A minibinder against an AsnC family transcriptional regulator

The target was an AsnC family transcriptional regulator from Pseudomonadota.

Target sequence: MDNIDKRIIRELQKDGRIQNNELAKRIGLSPSPCLRRVRNLEESGIISQYVAVIDQTRVGLKLSMFARVWLTAQDAETIKLFIDAMRQLEEVVECYIMLGESDALLRVVVADLDDYRRFQSTHLTRKNGIQNVKTDVPSEIVKQTFSLPI

Starting binder sequence: GEEEVAREFIRAMTAFLREEKGSERRAEQLEALEEPVAEAIRAGLKSFKKVFKIFYVLYPEVTLEEMERALKGLGYEEQYQAVIDEIRRQQ

Predicted structure:
């Protein structure tokens, strides 16, 4: 990946819907070599997907909650049960197996605190391999971005 | 200590993923975790036994037998036979 590819990625991180002719103009390329570079980045998997980024507040999802999770057991069956369960839950937008003191970290997006309480009592349970949960509520989201420092 | 067992195991599995499974992306991800895993073990936050089980779940393209062979090649099979047997009973 060269400096021209990095510039393409920076532009695409600002506007994934940018037209190829405009992208080429900004990079200083003709449209054909620009398109070829974009296709190469897509085929290599450096550009993994294109998605719309949604303002969760505007769609009524007012809270982003962090849950530190401890599992009921430290065996492979319990770990797999938990992972499979978290993959199914739409409210769980991030799930990490942690090297720290907790076994996992979740980011859970809900409309309000009552919805979170129902979510937690329904899904973050021993049936899904979860022994204990400690919830951390951010007082402010100071920065949240999908852009990488290329 | 167990941090060195983890380093050696991760290096072996990284090479195996790259060379025998052709999984360059997965190999690069695992390689980047070598030092963080070793440090977590050194700090007492995780054990190698737990790390081995997490790897087994997250890397289904590698069989338990292949993981066991890696431990054997490193001279650690007897030390960790109990975790291998635990996983085998749950298969």
């Amino acid at each position: 990946m060269d400096n021209i590819d990095k510039r393409i990625i920076r532009e695409l991180q600002k506007d994934g819907r940018i037209q190829n002719n405009e992208l080429a103009k900004r990079i200083g390329l003709s449209p054909s070599p620009c398109l070829r570079r974009v296709r190469n980045l897509e085929e290599s998997g450096i550009i993994s997907q294109y998605v719309a980024v949604i303002d969760q507040t505007r769609v009524g999802l007012k809270l982003s909650m962090f849950a530190r999770v401890w599992l009921t057991a430290q065996d492979a069956e319990t770990i797999k049960l938990f992972i499979d369960a978290m993959r199914q839950l739409e409210e769980v937008v991030e799930c990490y197996i942690m090297l720290g003191e907790s076994d996992a970290l979740l980011r859970v997006v809900v409309a309000d605190l009552d919805d979170y309480r129902r979510f937690q009592s329904t899904h973050l349970t021993r049936k899904n391999g979860i022994q204990n949960v400690k919830t951390d509520v951010p007082s402010e989201i100071v920065k949240q971005t999908f852009s990488l420092p290329i | 200590g167990e941090e060195e067992v983890a380093r050696e195991f991760i290096r072996a599995m990284t090479a195996f993923l790259r060379e025998e499974k052709g999984s360059e992306r997965r190999a690069e991800q695992l390689e980047a975790l070598e030092e963080p895993v070793a440090e977590a073990i050194r700090a007492g936050l995780k054990s190698f036994k737990k790390v081995f089980k997490i790897f087994y779940v997250l890397y289904p393209e590698v069989t338990l037998e292949e993981m066991e062979r890696a431990l054997k090649g490193l001279g650690y099979e007897e030390q960790y036979q109990a975790v291998i047997d635990e996983i085998r009973r749950q298969q």

All structures and binding effects described here came from computation, not measurement.

The first round changed alanine 40 to valine in the binder's second helix, where the alanine had just grazed the target's Leu99. The mutation was predicted to compromise affinity severely, and the starting design remained the reference for comparison. No reliable bound arrangement emerged, so the cause was uncertain, but there may have been too little room for a branched side chain.

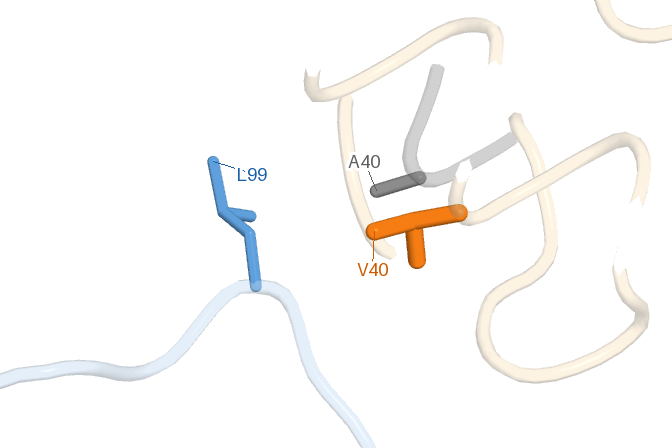
Alanine 40 to valine beside target Leu99, with the old side chain in gray, the new one in orange and the target's residues in blue. Dashes in these pictures mark polar contacts in a single prediction; the text follows the consensus of the predictions, so the two can differ.

The second round changed valine 57 to tyrosine in the binder's third helix. The valine had rested against the target's Ala76, Ile79 and Lys80. The variant was predicted to bind far worse and was discarded. It could not be placed on the target with confidence, which suggested that a large ring did not fit where the compact valine had met the target's helix.

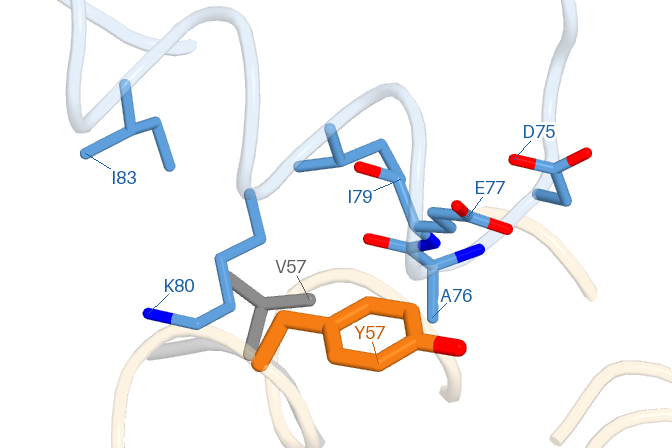
Valine 57 to tyrosine, laid onto the earlier design's pose, with target Asp75, Ala76, Glu77, Ile79, Lys80 and Ile83.

The third round changed lysine 53 to arginine, also in the third helix. The lysine had lain against the target's Gln74 and Asp75 and hydrogen-bonded to the Gln74 backbone. On this prediction, binding was essentially no different, and the reference stood. Arginine kept those contacts and also reached target Ala76. Elsewhere, target Asp75 lost both a hydrogen bond from binder Gln90 and the nearby like charge of binder Glu86, changes that may have offset each other.

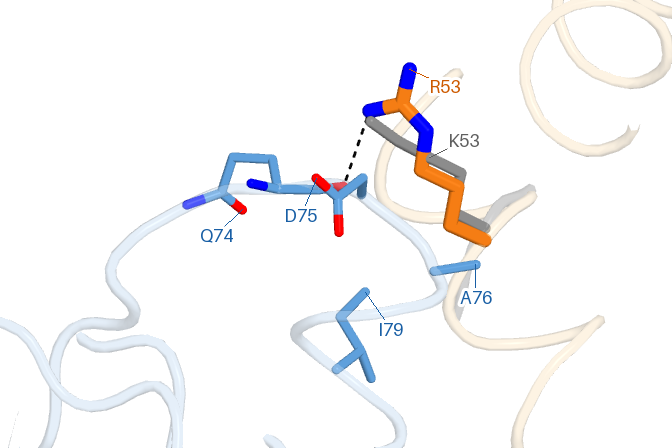
Lysine 53 to arginine, with target Gln74, Asp75, Ala76 and Ile79.

The fourth round changed alanine 40 to serine, at the position that had lightly brushed target Leu99. Modelled binding rose, and this variant became the reference. Serine pressed against Leu99 and hydrogen-bonded to its backbone. Its hydroxyl probably added a polar anchor in a space too tight for valine. Meanwhile, binder Lys53 stopped packing against target Gln74, and target Asp75 again lost the Gln90 bond and the close approach of Glu86.

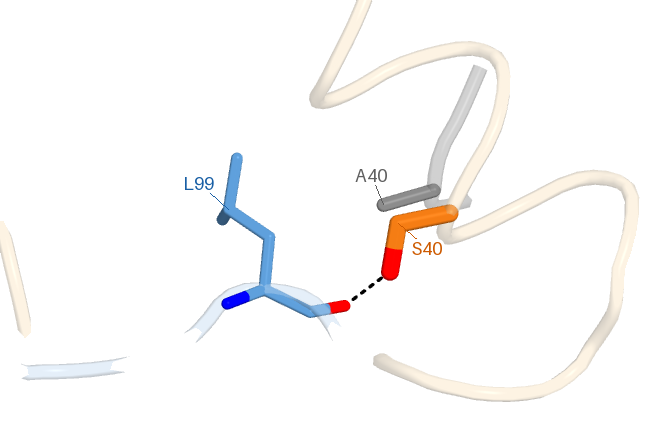
Alanine 40 to serine, with target Leu99.

The fifth round changed lysine 50 to phenylalanine in the third helix, where the lysine had touched only the target's Gln74. The predicted outlook for binding was favorable, and the mutation joined Ser40 in the reference. The ring kept the Gln74 contact and reached target Ile79 and Ile97, while binder Ile54 also gained contact with Ile79. An aromatic side chain presumably covered this hydrophobic patch better than a flexible, charged one.

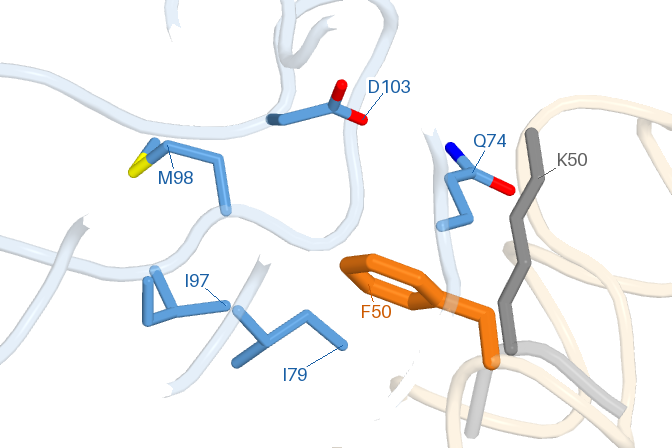
Lysine 50 to phenylalanine, with target Gln74, Ile79, Ile97, Met98 and Asp103.

The sixth round changed leucine 45 to tyrosine in the loop between the binder's second and third helices. The leucine had leaned on the target's Gly100 and Glu101. The mutation left predicted affinity about the same and was not kept. Tyrosine met the same residues, suggesting that this stretch of target loop accepted either bulky side chain and offered the ring nothing extra.

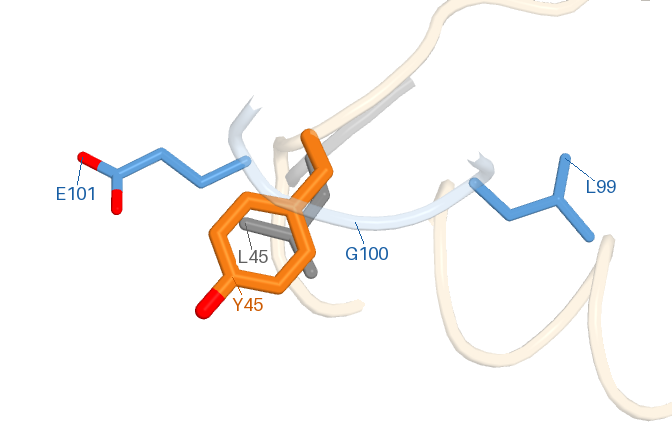
Leucine 45 to tyrosine, with target Leu99, Gly100 and Glu101.

The seventh round changed valine 37 to alanine in the second helix, where the valine had sat against target Leu99. The variant was predicted to bind about as well as the reference, which stayed in place. Alanine only skimmed Leu99. The lost packing apparently mattered little, perhaps because binder Ser40 and Lys46 also contacted that leucine.

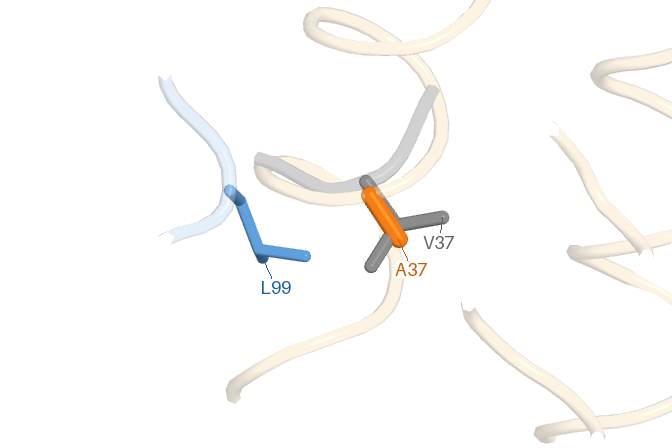
Valine 37 to alanine, with target Leu99.

The eighth round changed lysine 46 to leucine in the binder's loop. In the reference, this lysine lay against the target's Leu99 and Asp103, hydrogen-bonded to the backbone at Gly100 and Ser102, and formed a salt bridge with Asp103. On this prediction, binding became much weaker, and lysine was retained. No dependable complex was obtained. The likely reason was that leucine could neither donate side-chain hydrogen bonds nor pair with a negative charge.

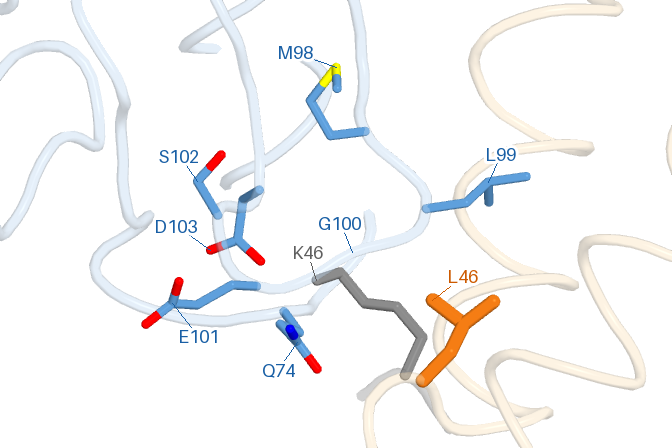
Lysine 46 to leucine, with target Gln74 and Met98 through Asp103.

The ninth round repeated lysine 53 to arginine, now alongside binder Ser40 and Phe50. Here the lysine had bonded to the target's Gln74 backbone and touched Asp75 and Ala76. Modelled binding held roughly steady, so the reference was unchanged. Arginine preserved these contacts and added packing against Gln74, and binder Gln90 regained its hydrogen bond to Asp75. The additions seemed to be worth little by themselves.

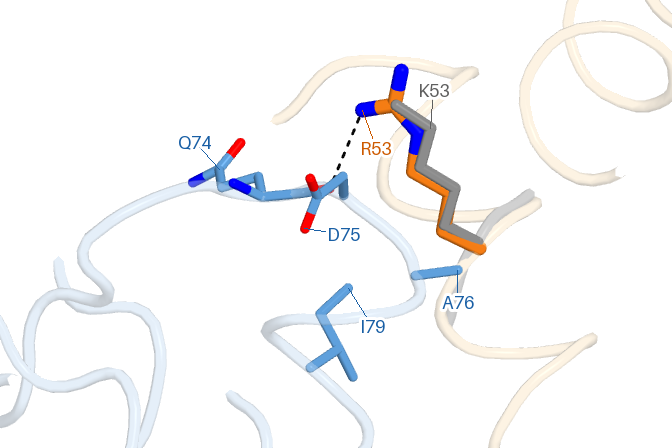
Lysine 53 to arginine, with target Gln74, Asp75, Ala76 and Ile79.

The tenth round changed arginine 25 to alanine in the second helix, where the arginine had made no lasting contact with the target. The predicted outlook for binding was neutral, and the mutation was set aside. Alanine made no lasting contact either, as expected for a position away from the interface.

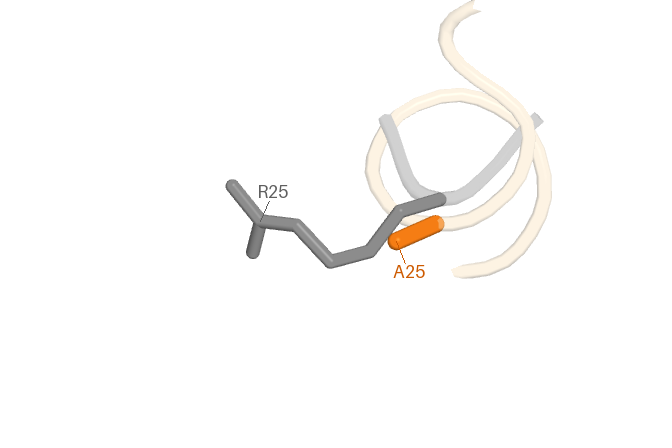
Arginine 25 to alanine, with no target residue near enough to be drawn.

The eleventh round changed isoleucine 54 to lysine in the third helix. The isoleucine had nestled against the target's Ile79 and Ile97. The mutation reduced predicted affinity and was not adopted. Lysine still touched Ile97 but lost Ile79. Poorer packing and the cost of holding a charge against a hydrophobic surface probably both contributed.

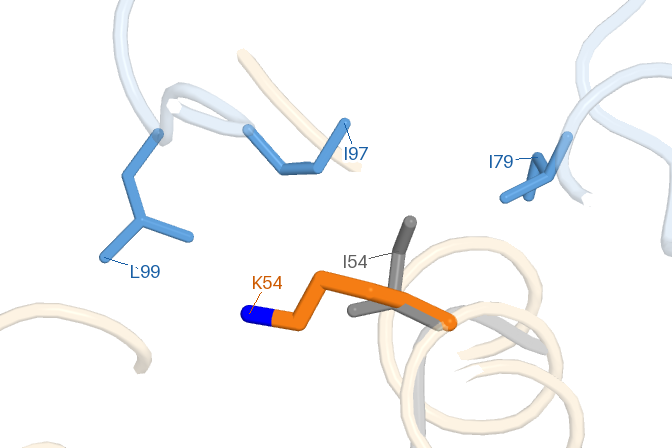
Isoleucine 54 to lysine, with target Ile79, Ile97 and Leu99.

The twelfth round changed lysine 53 to asparagine. The lysine had bonded to the backbone of target Gln74 and rested on Asp75 and Ala76. The variant was predicted to bind better and became the reference. Asparagine made the same contacts, and the new ones appeared elsewhere: binder Lys49 met target Asp75, binder Ile87 met target Ala76, and binder Gln90 hydrogen-bonded to Asp75. A side chain shorter than lysine or arginine may have let the binder's third and fifth helices settle closer. The Gln90 bond alone was an unlikely explanation, since arginine had restored it without benefit.

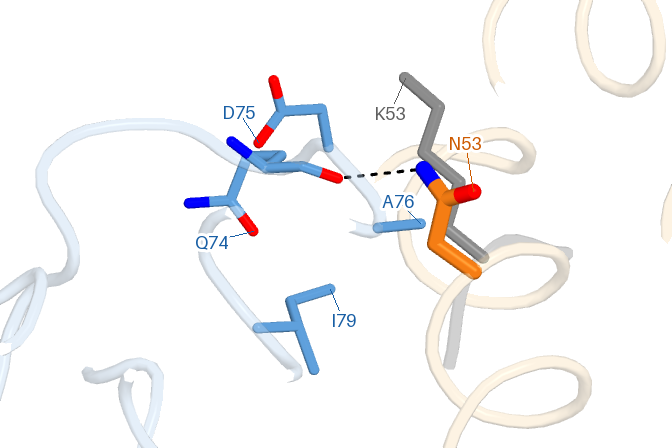
Lysine 53 to asparagine, with target Gln74, Asp75, Ala76 and Ile79.

The thirteenth round changed alanine 43 to arginine in the second helix, where the alanine had no consistent partner on the target. On this prediction, the mutation made little difference to binding, and alanine stayed. Despite its length and charge, arginine found no steady partner either, which probably explained the result.

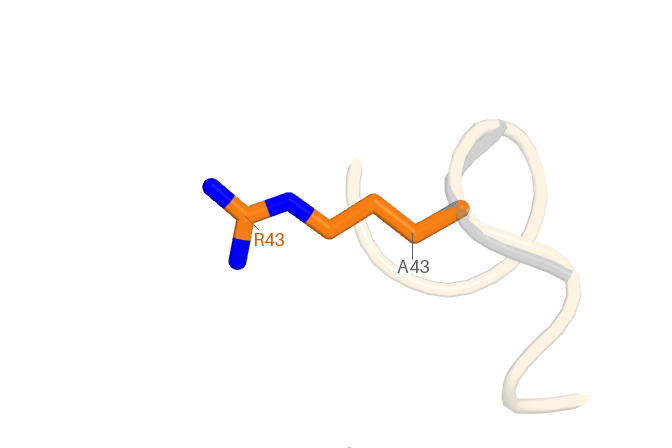
Alanine 43 to arginine, with no target residue close enough to show.

The fourteenth round changed lysine 46 to methionine. The lysine had still been touching target Leu99, bonding to the Gly100 and Ser102 backbone and pairing with Asp103. Modelled binding dropped sharply, and the reference kept its lysine. Methionine retained only the Leu99 contact. Because it approximates lysine's shape without the charged amino group, this result and the earlier one with leucine pointed to that group as the main contributor.

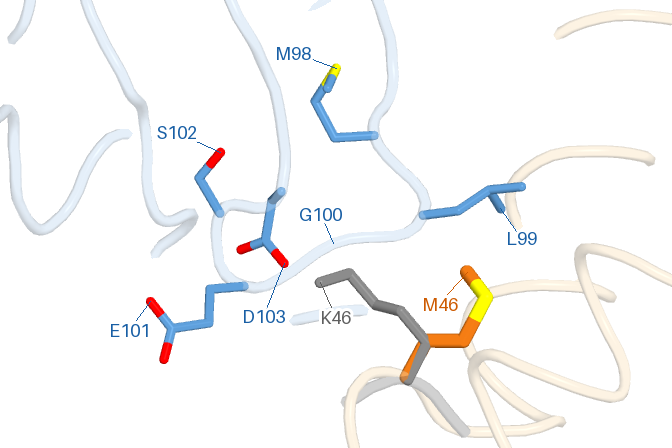
Lysine 46 to methionine, with target Met98 through Asp103.

The fifteenth round changed proline 36 to isoleucine in the second helix, where the proline had made glancing contact with target Leu99. The computed outlook for binding was neutral, and the mutation was not carried forward. Isoleucine touched Leu99 just as faintly, suggesting that the position was too peripheral to add useful packing.

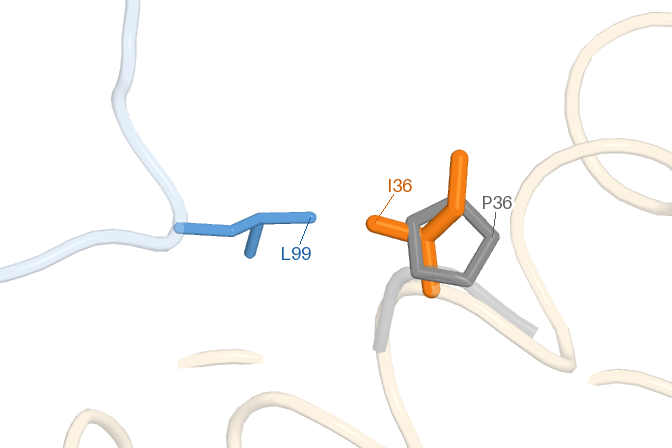
Proline 36 to isoleucine, with target Leu99.

The best design combined alanine 40 to serine, lysine 50 to phenylalanine and lysine 53 to asparagine. It was predicted to bind far better than the starting design, with a confidently modelled interface.

Final binder sequence: GEEEVAREFIRAMTAFLREEKGSERRAEQLEALEEPVAESIRAGLKSFKFVFNIFYVLYPEVTLEEMERALKGLGYEEQYQAVIDEIRRQQ

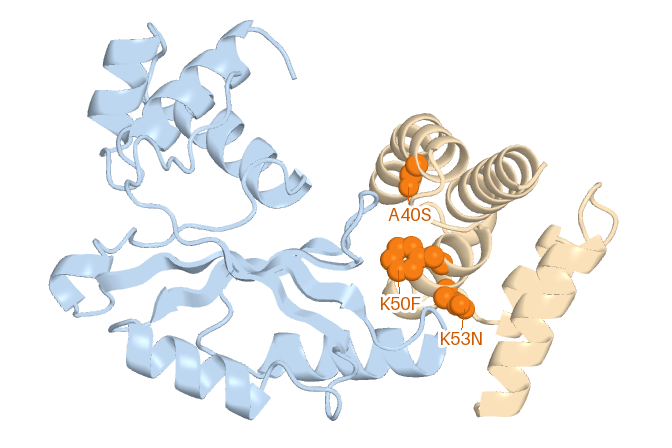
The whole final complex, with the target in pale blue, the binder in pale orange and the side chains that differ from the start as orange spheres.

Along the target's stretch from Leu99 to Asp103, the predictions favored polar anchors. These were a lysine at binder position 46, bonding to the backbone and pairing with Asp103, and a small hydroxyl side chain at position 40. Over the target's Ile79 and Ile97, they favored hydrophobic cover from the binder: an aromatic ring at 50, an aliphatic side chain at 54 and a compact valine at 57. Beside the target's Gln74 to Ala76, they preferred a short, neutral asparagine at binder position 53, which kept the backbone hydrogen bond while binder Lys49, Ile87 and Gln90 made contact nearby.

The predictions argued against hydrophobic replacements for the binder's Lys46, a branched side chain at 40, a positive charge at 54 and a large ring at 57. Binder positions 25, 36, 37, 43 and 45 each tolerated the one substitution tried, without a predicted gain.